Antibody variants against the chi subunit of DNA polymerase III

This site on the chi subunit of bacterial DNA polymerase III posed a problem of mixed chemistry. Acidic and basic side chains lay close together among exposed backbone groups and small nonpolar patches, spread over a helix end, strands and loops. An antibody had to cover the nonpolar surface while giving partners to the polar groups it shielded from water.

The target sequence was: MTRVDFYFNADDKAEVARKLAAKAYQAGQCALLYTADERLAGELDEGLWTAQPLAFIPHVRCGHPQAAATPILIGASDEGLKTHDLLINLADERPPQFSRFERLIEIVSRDPADRERARERYRFYQERGYPLHNVDLDKKNSR

The starting antibody Fv was: VH: QVQLVQSGAEVKKPGASVKVSCKAFGYTFTDSAIHWVRQAPGQGLEWVGWIRPLLNRTNYAQKFQGRVTMTRDTSISTAYMELSRLRSDDTAVYYCARVSRSYVSFDIWGQGTMVTVSS VL: DIQMTQSPSSVSASVGDRVTIACRASESILSQLNWYQQRPGKAPQLLIYAADFLESGVPSRFSGSGSGTDFTLTINSLQPEDFATYYCQQGDNVPVTFGGGTKLEIK

Backbone model:
């Protein structure tokens, strides 16, 4: 059963998602960065190329011919994903394919409207008995 | 049922190489990375690196760069770790472990392989 | 690299006691902390993952808590089989790092 982690108090959802994708890659995991917004998908794609000057993270958009060989996908489809390790949700909707994955990360910004939409998704997972875990990004501060 | 089975104990001289095998049973070998962790006698746990069998990708701890090679044979669901230019302080039990696909936690461990390096 | 510090390095306790073991990370690892039990001569076994999720088959007397840098493993009613060495491990960043271990001994 998919384990659902809510990462809340995000200042920049795309930056959180890129960092999580980089960590997944370094740990040998496959991930889908879920968004149906083509502009955001483009920003994520560019950000992964430039996140660290010496870091190379193989990634492609959904539908790319190399999707089947690539550990990180960006888009709204899991077609071509080799293993369903990690789903990172950047949309304000529940990804329809979420239950195929071992883990779903929901990212919640500080924006009140975003938090309200996230509460709706949280209730959905809770009512259906999915394991839930809350992660406070304000405790990420390095000293 | 789900298990990792490692090759037997090895005794080696300094300067030699050792290759430890780790065969997976009861799950799809290519679904998860295999990590290698060692433990010197009476000591704690030390991470060596991982291999992702699906893409034959590896990542090694800096301490072992240039001395360790991790490989796999997907047709027999087996991962390998080779450590070269052995020293006496490489004497340890070497474990393979399956990582959870979504968390970096080691949910299945092999039984361990003792590697003794002595002159 | 993220350094993991366990305390105490050893603890003596009696069957039935409540025991708490601490683990501190050198920087925040959010909730990416796992706990293992290792009995003498055996491989480690996963007890707790992601700070507080109990691994399948692990007795409910084991629990984990904490986030950020400070974590604890608690054994609520110590049993004879619980005398072992306990390790924490961070899963937030590569390289993967372990705490130095806490040996739990019979008093």

All structures and binding changes described here were computed, and none was measured. Heavy- and light-chain residues carry the prefixes H: and L:, target residues carry none, and numbering runs sequentially along each chain.

The first variant was H:R57L + L:L30I. H:Arg57, in CDR-H2, had rested against Tyr25 and hydrogen-bonded to it, while L:Leu30, in CDR-L1, had touched Val135 and Lys140. Predicted binding was much stronger, and this became the working design. H:Leu57 lay against Pro71, L:Ile30 met Tyr7 and Val135, and L:Ser31 and L:Ser67 gained hydrogen bonds to Ser142. Both aliphatic side chains plausibly suited these nonpolar patches, though their contributions could not be separated.

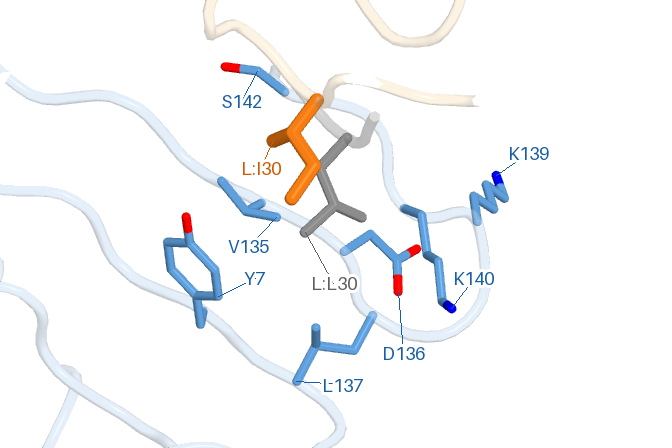
L:L30I is shown with the old side chain in gray, the new one in orange, and target residues including Tyr7, Val135 and Lys140 in blue. In every panel, a dashed line is a polar contact in that particular model; the text goes by what most predictions agree on, which may be fewer bonds.

L:I30Y put an aromatic ring in place of the isoleucine touching Tyr7 and Val135. The modelled interaction was essentially unchanged, so isoleucine stayed. Tyrosine kept Val135 and exchanged Tyr7 for Leu137, while L:Ser31 lost its bond to Ser142. One nonpolar contact may simply have substituted for another.

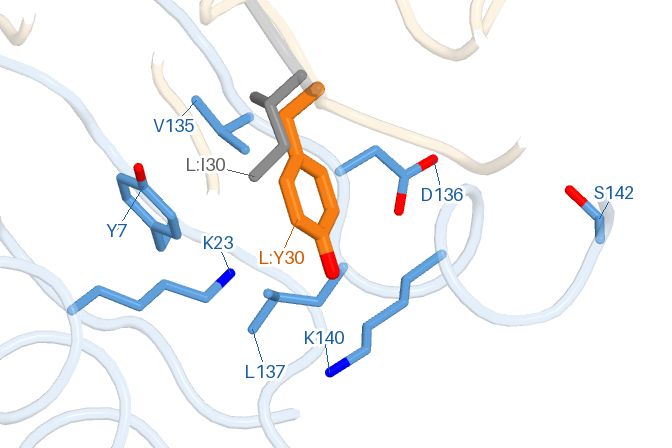
L:I30Y is shown near Tyr7, Val135 and Leu137.

H:R101K + L:D52H altered two charged residues. H:Arg101, in CDR-H3, had touched Asp85, formed a salt bridge with Glu102 and bonded through its backbone to Gln29. L:Asp52, in CDR-L2, had hydrogen-bonded to His133. The pair was predicted to impair binding and was dropped. Lysine kept the backbone bond and still touched Glu102, but lost the salt bridge and the Asp85 contact, while histidine found no lasting partner. Poorer engagement of Asp85 or His133 could have accounted for the decline.

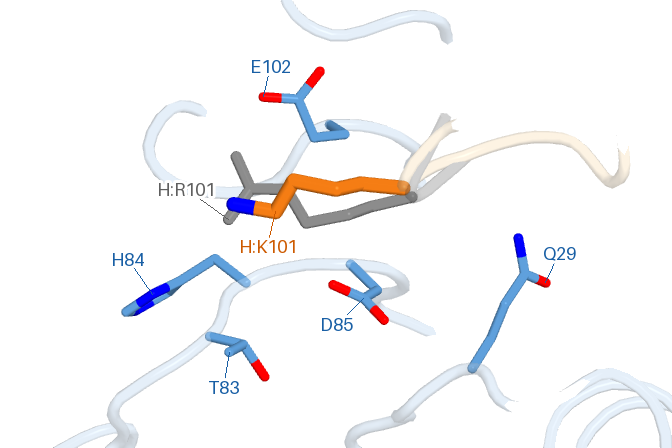
H:R101K is shown with Gln29, Asp85 and Glu102.

In H:L57D + H:N59Y + H:V104L, the mutations replaced the leucine against Pro71, an asparagine bonded to both the backbone and side chain of Gln26, and a CDR-H3 valine against Ala27. This variant was expected to be a much weaker binder and was set aside. H:Asp57 only grazed Tyr25, H:Tyr59 touched Gln26 without hydrogen bonding, and H:Leu104 still met Ala27. Nearby, H:Arg52 lost its Asp85 salt bridge and its bond to the Gly28 backbone. Disruption of this polar network in CDR-H2 was a likely cost, as was placing a carboxylate where leucine had covered proline.

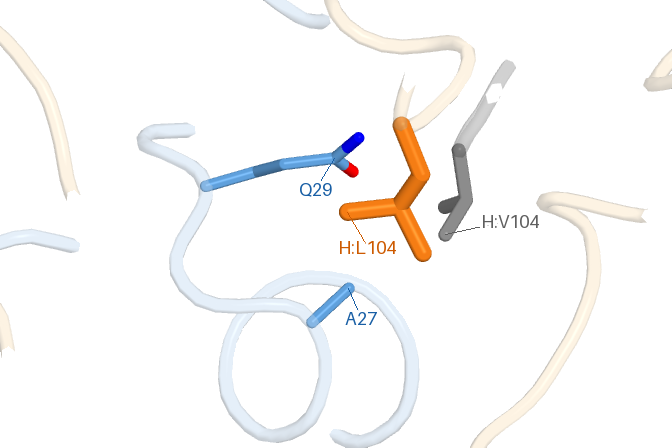
H:V104L is shown beside Ala27 and Gln29.

Next came H:L54V + H:S102M + L:Y49E. H:Leu54 had leaned on Lys82, H:Ser102 had sat against Glu102 and Arg103, and the framework residue L:Tyr49 had hydrogen-bonded to Arg3. The modelled interaction got much weaker, and none of the mutations was kept. The shorter valine scarcely reached Lys82, methionine added contact with Arg3 and a backbone bond to Arg103, and glutamate formed a salt bridge with Arg3. These additions may not have repaid the lost nonpolar contact or the cost of stripping water from charged groups.

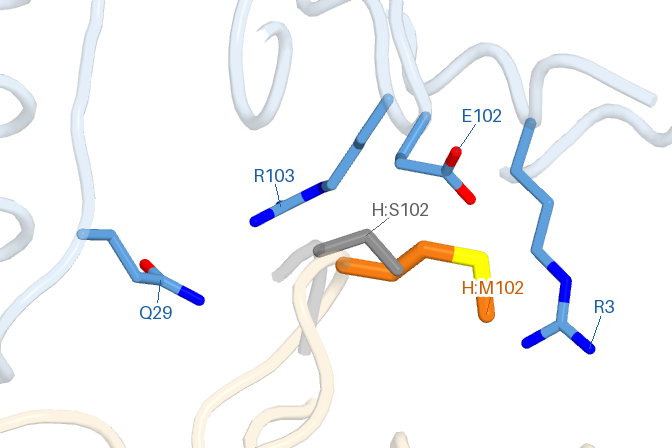
H:S102M is shown among Arg3, Glu102 and Arg103.

L:F53Y added a hydroxyl to the CDR-L2 ring that lay against Arg3, Pro131 and His133. It was predicted to improve binding and joined the working design. Tyrosine touched the same residues with no new hydrogen bond, so the contacts did not explain the gain. A more polar ring edge may have suited these partly charged surroundings.

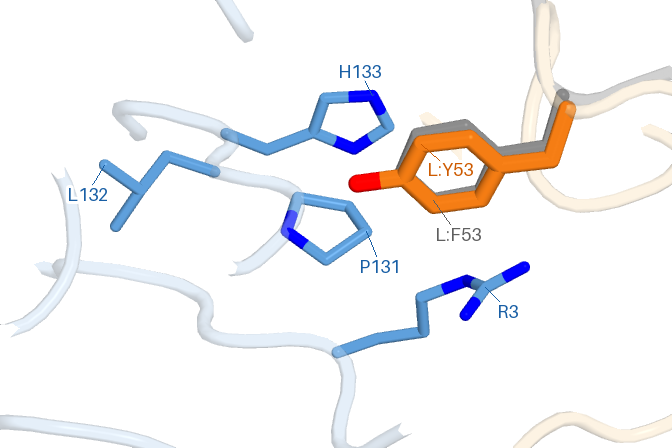
L:F53Y is shown with Arg3, Pro131 and His133.

H:V104I + L:I30L + L:Y53F changed the valine on Ala27, the isoleucine then touching Tyr7, Val135 and Lys140, and the tyrosine on Arg3, Pro131 and His133. Predicted binding was weaker, and the working design stood. H:Ile104 additionally reached Gln29, but L:Leu30 lost Tyr7 and L:Phe53 retained only His133. The reduced light-chain coverage was a plausible cause, since leucine and isoleucine have the same size but branch at different points.

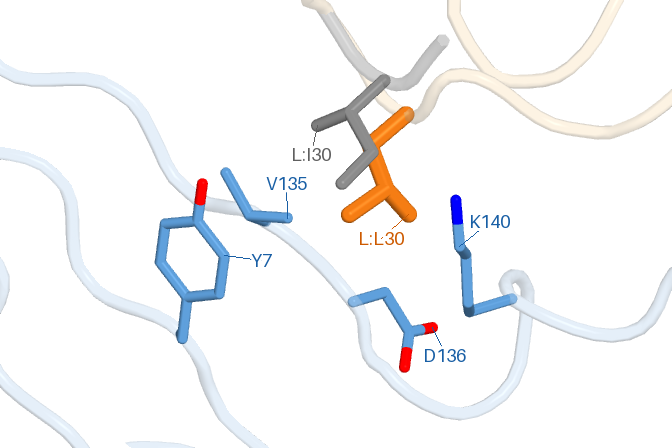
L:I30L is shown near Tyr7, Val135 and Lys140.

L:S31T added a methyl group to a CDR-L1 serine that had hydrogen-bonded to Ser142. Predicted binding stayed about level, and serine was retained. Threonine instead touched and bonded to His133, apparently an even exchange of partners.

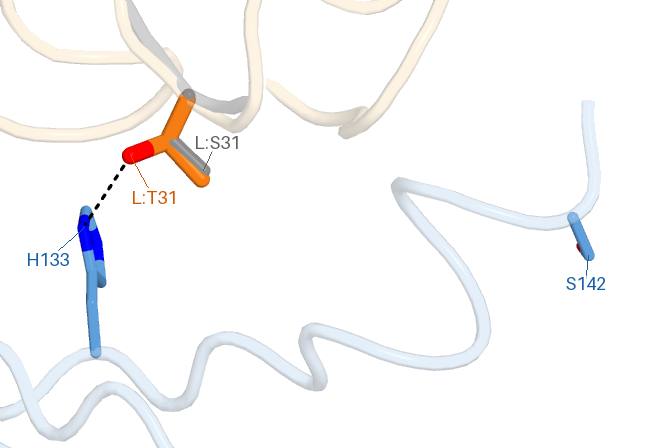
L:S31T is shown with His133 and Ser142.

H:S102G + H:V104I + L:Y53F replaced the serine beside Glu102, the valine on Ala27 and the tyrosine over Arg3, Pro131 and His133. The modelled interaction was about as strong as before, leaving the working design in place. Glycine made backbone bonds to Gln29 and Arg103, while H:Arg101 lost its own to Gln29. Isoleucine again reached Gln29, and phenylalanine kept the ring's contacts. Because two mutations were shared with H:V104I + L:I30L + L:Y53F, the comparison suggested that L:I30L had been costly there, that glycine compensated here, or both.

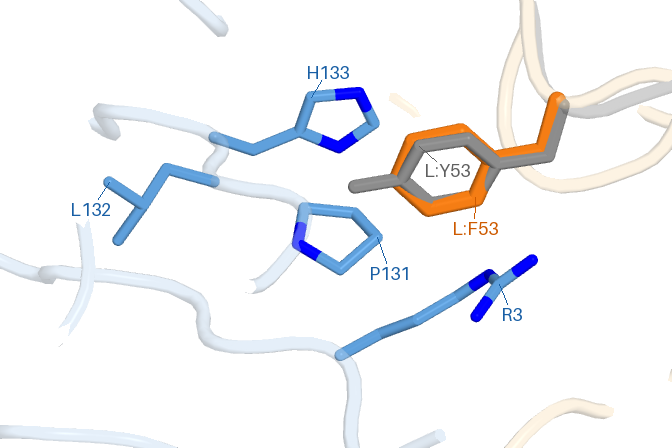
L:Y53F is shown beside Arg3, Pro131 and His133.

H:S102Y + L:Y53F put a large ring in place of the serine next to Glu102 and removed the hydroxyl from the ring on Arg3, Pro131 and His133. The combination was predicted to impair binding greatly and was discarded. H:Tyr102 reached Arg3 and Arg103 as well as Glu102, but L:Phe53 held only His133, and H:Arg101 lost its Gln29 bond while gaining a salt bridge to Asp85. Bulk in CDR-H3 may have crowded the neighboring light-chain ring around Arg3.

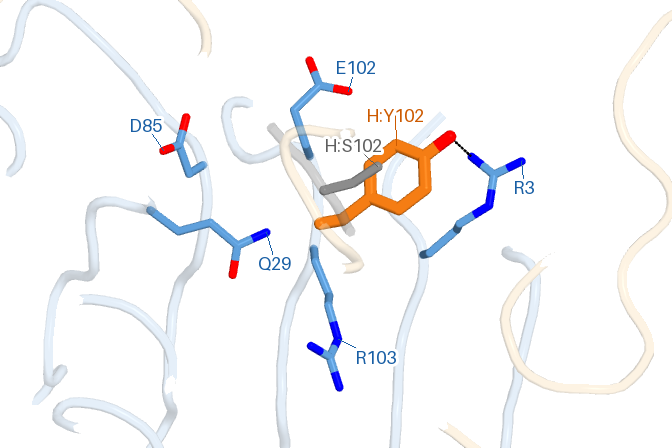
H:S102Y is shown among Arg3, Gln29, Glu102 and Arg103.

H:L55F + H:S102D changed a CDR-H2 leucine lying on Ala69 and Pro71, along with the same serine beside Glu102. Predicted binding was far weaker, so neither mutation was carried forward. Phenylalanine extended its contacts to Cys30 and Thr70, while aspartate placed a negative charge close to Glu102. Repulsion between the carboxylates was the likeliest explanation, although the ring could also have contributed.

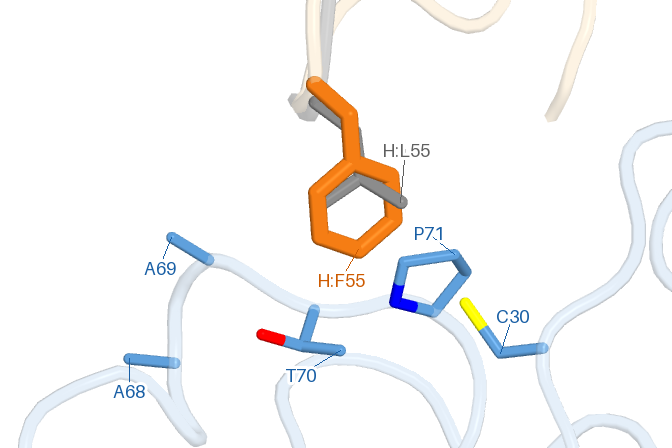
H:L55F is shown with Cys30, Ala69, Thr70 and Pro71.

H:W50R + H:L55F + L:I30F involved both chains. H:Trp50 had covered Gln26, Ala27 and Gly28 and bonded to the Gln26 backbone. H:Leu55 had touched Ala69 and Pro71, and L:Ile30 had touched Tyr7, Val135 and Lys140. The result was expected to be a far weaker binder and was not kept. Arginine bonded to the backbones of Tyr25 and Gln26 and still met Ala27 and Gly28, H:Phe55 spread as before, and L:Phe30 touched only Val135. A flexible, charged side chain was probably a poor substitute for the flat indole over the helix end, but its effect was not isolated.

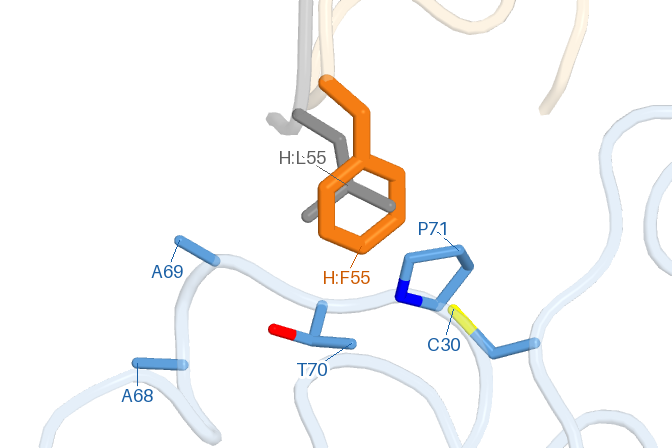
H:L55F is shown near Cys30 and the target loop from Ala68 to Pro71.

H:L55F + L:Y53V enlarged the leucine on Ala69 and Pro71 and shrank the tyrosine on Arg3, Pro131 and His133. The modelled interaction got weaker, and the working design was unchanged. Phenylalanine again added Cys30 and Thr70, but valine left Pro131 and His133 and only brushed Arg3, while L:Asp52 lost its bond to His133. Valine was probably too short to span the surface that a ring had covered.

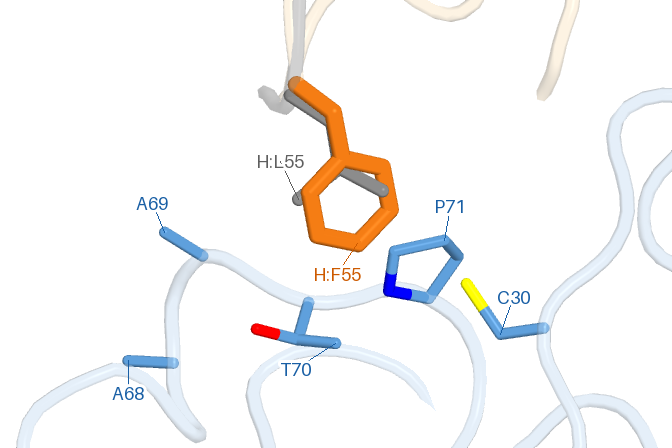
H:L55F is shown alongside Cys30, Ala69 and Pro71.

H:V99L + H:R101Q + L:Y53F replaced a CDR-H3 valine with no persistent target contact, the arginine engaging Gln29, Asp85 and Glu102, and the tyrosine on Arg3, Pro131 and His133. Predicted binding was stronger, and the variant became the working design. H:Leu99 reached Gly28, as did H:Ala33. H:Gln101 gave up the salt bridge but touched both acidic residues and hydrogen-bonded to Asp85, while L:Phe53 preserved the ring's contacts. Closer coverage of Gly28 and a neutral donor for Asp85 plausibly helped, though neither mutation was tested alone.

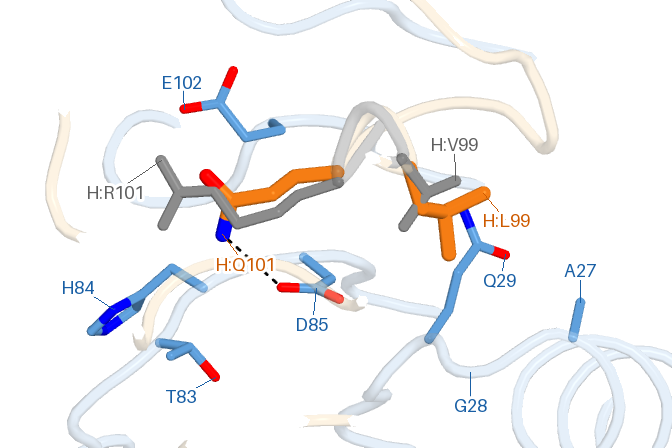
H:V99L + H:R101Q is shown with Gly28, Gln29, Asp85 and Glu102.

This was the best design overall, with much stronger predicted binding than the start. Its net mutations were H:R57L + H:V99L + H:R101Q + L:L30I, and its sequence was: VH: QVQLVQSGAEVKKPGASVKVSCKAFGYTFTDSAIHWVRQAPGQGLEWVGWIRPLLNLTNYAQKFQGRVTMTRDTSISTAYMELSRLRSDDTAVYYCARLSQSYVSFDIWGQGTMVTVSS VL: DIQMTQSPSSVSASVGDRVTIACRASESIISQLNWYQQRPGKAPQLLIYAADFLESGVPSRFSGSGSGTDFTLTINSLQPEDFATYYCQQGDNVPVTFGGGTKLEIK

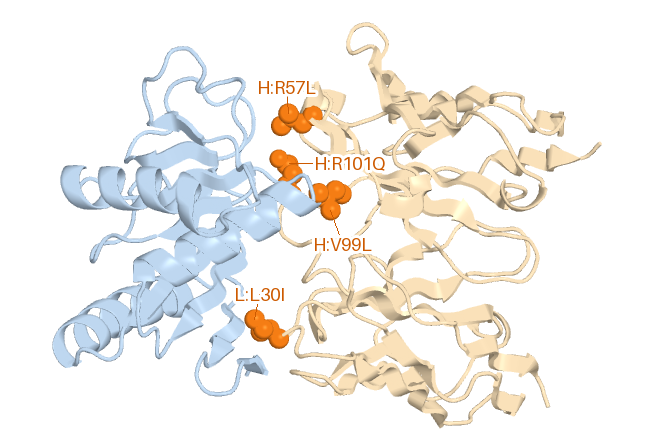
The final complex is shown with the target in pale blue, the binder in pale orange, and side chains that differ from the start as orange spheres.

The predictions favored a heavy chain that enclosed the helix end from Gln26 to Gly28, with nonpolar cover from H:Trp50, H:Leu99 and H:Val104 and hydrogen bonds to the target backbone from H:His35, H:Arg52 and H:Asn59. Beside it, the aliphatic H:Leu54, H:Leu55 and H:Leu57 covered Lys82, Ala69 and Pro71. Asp85 was paired with H:Arg52 and H:Gln101, and Asp5 with H:Tyr103, whereas a salt bridge to Glu102 appeared dispensable.

On the light chain, the predictions favored isoleucine or tyrosine at L:30, a hydrogen-bond partner for His133 at L:52, and an aromatic ring at L:53, where tyrosine led in the only direct comparison. They also favored keeping H:102 small and uncharged. Bulk or acid there, acid at H:57, arginine at H:50 and phenylalanine at H:55 appeared only in variants with weaker predicted binding. Each came with other mutations, so they are choices to avoid provisionally, even where they add contacts.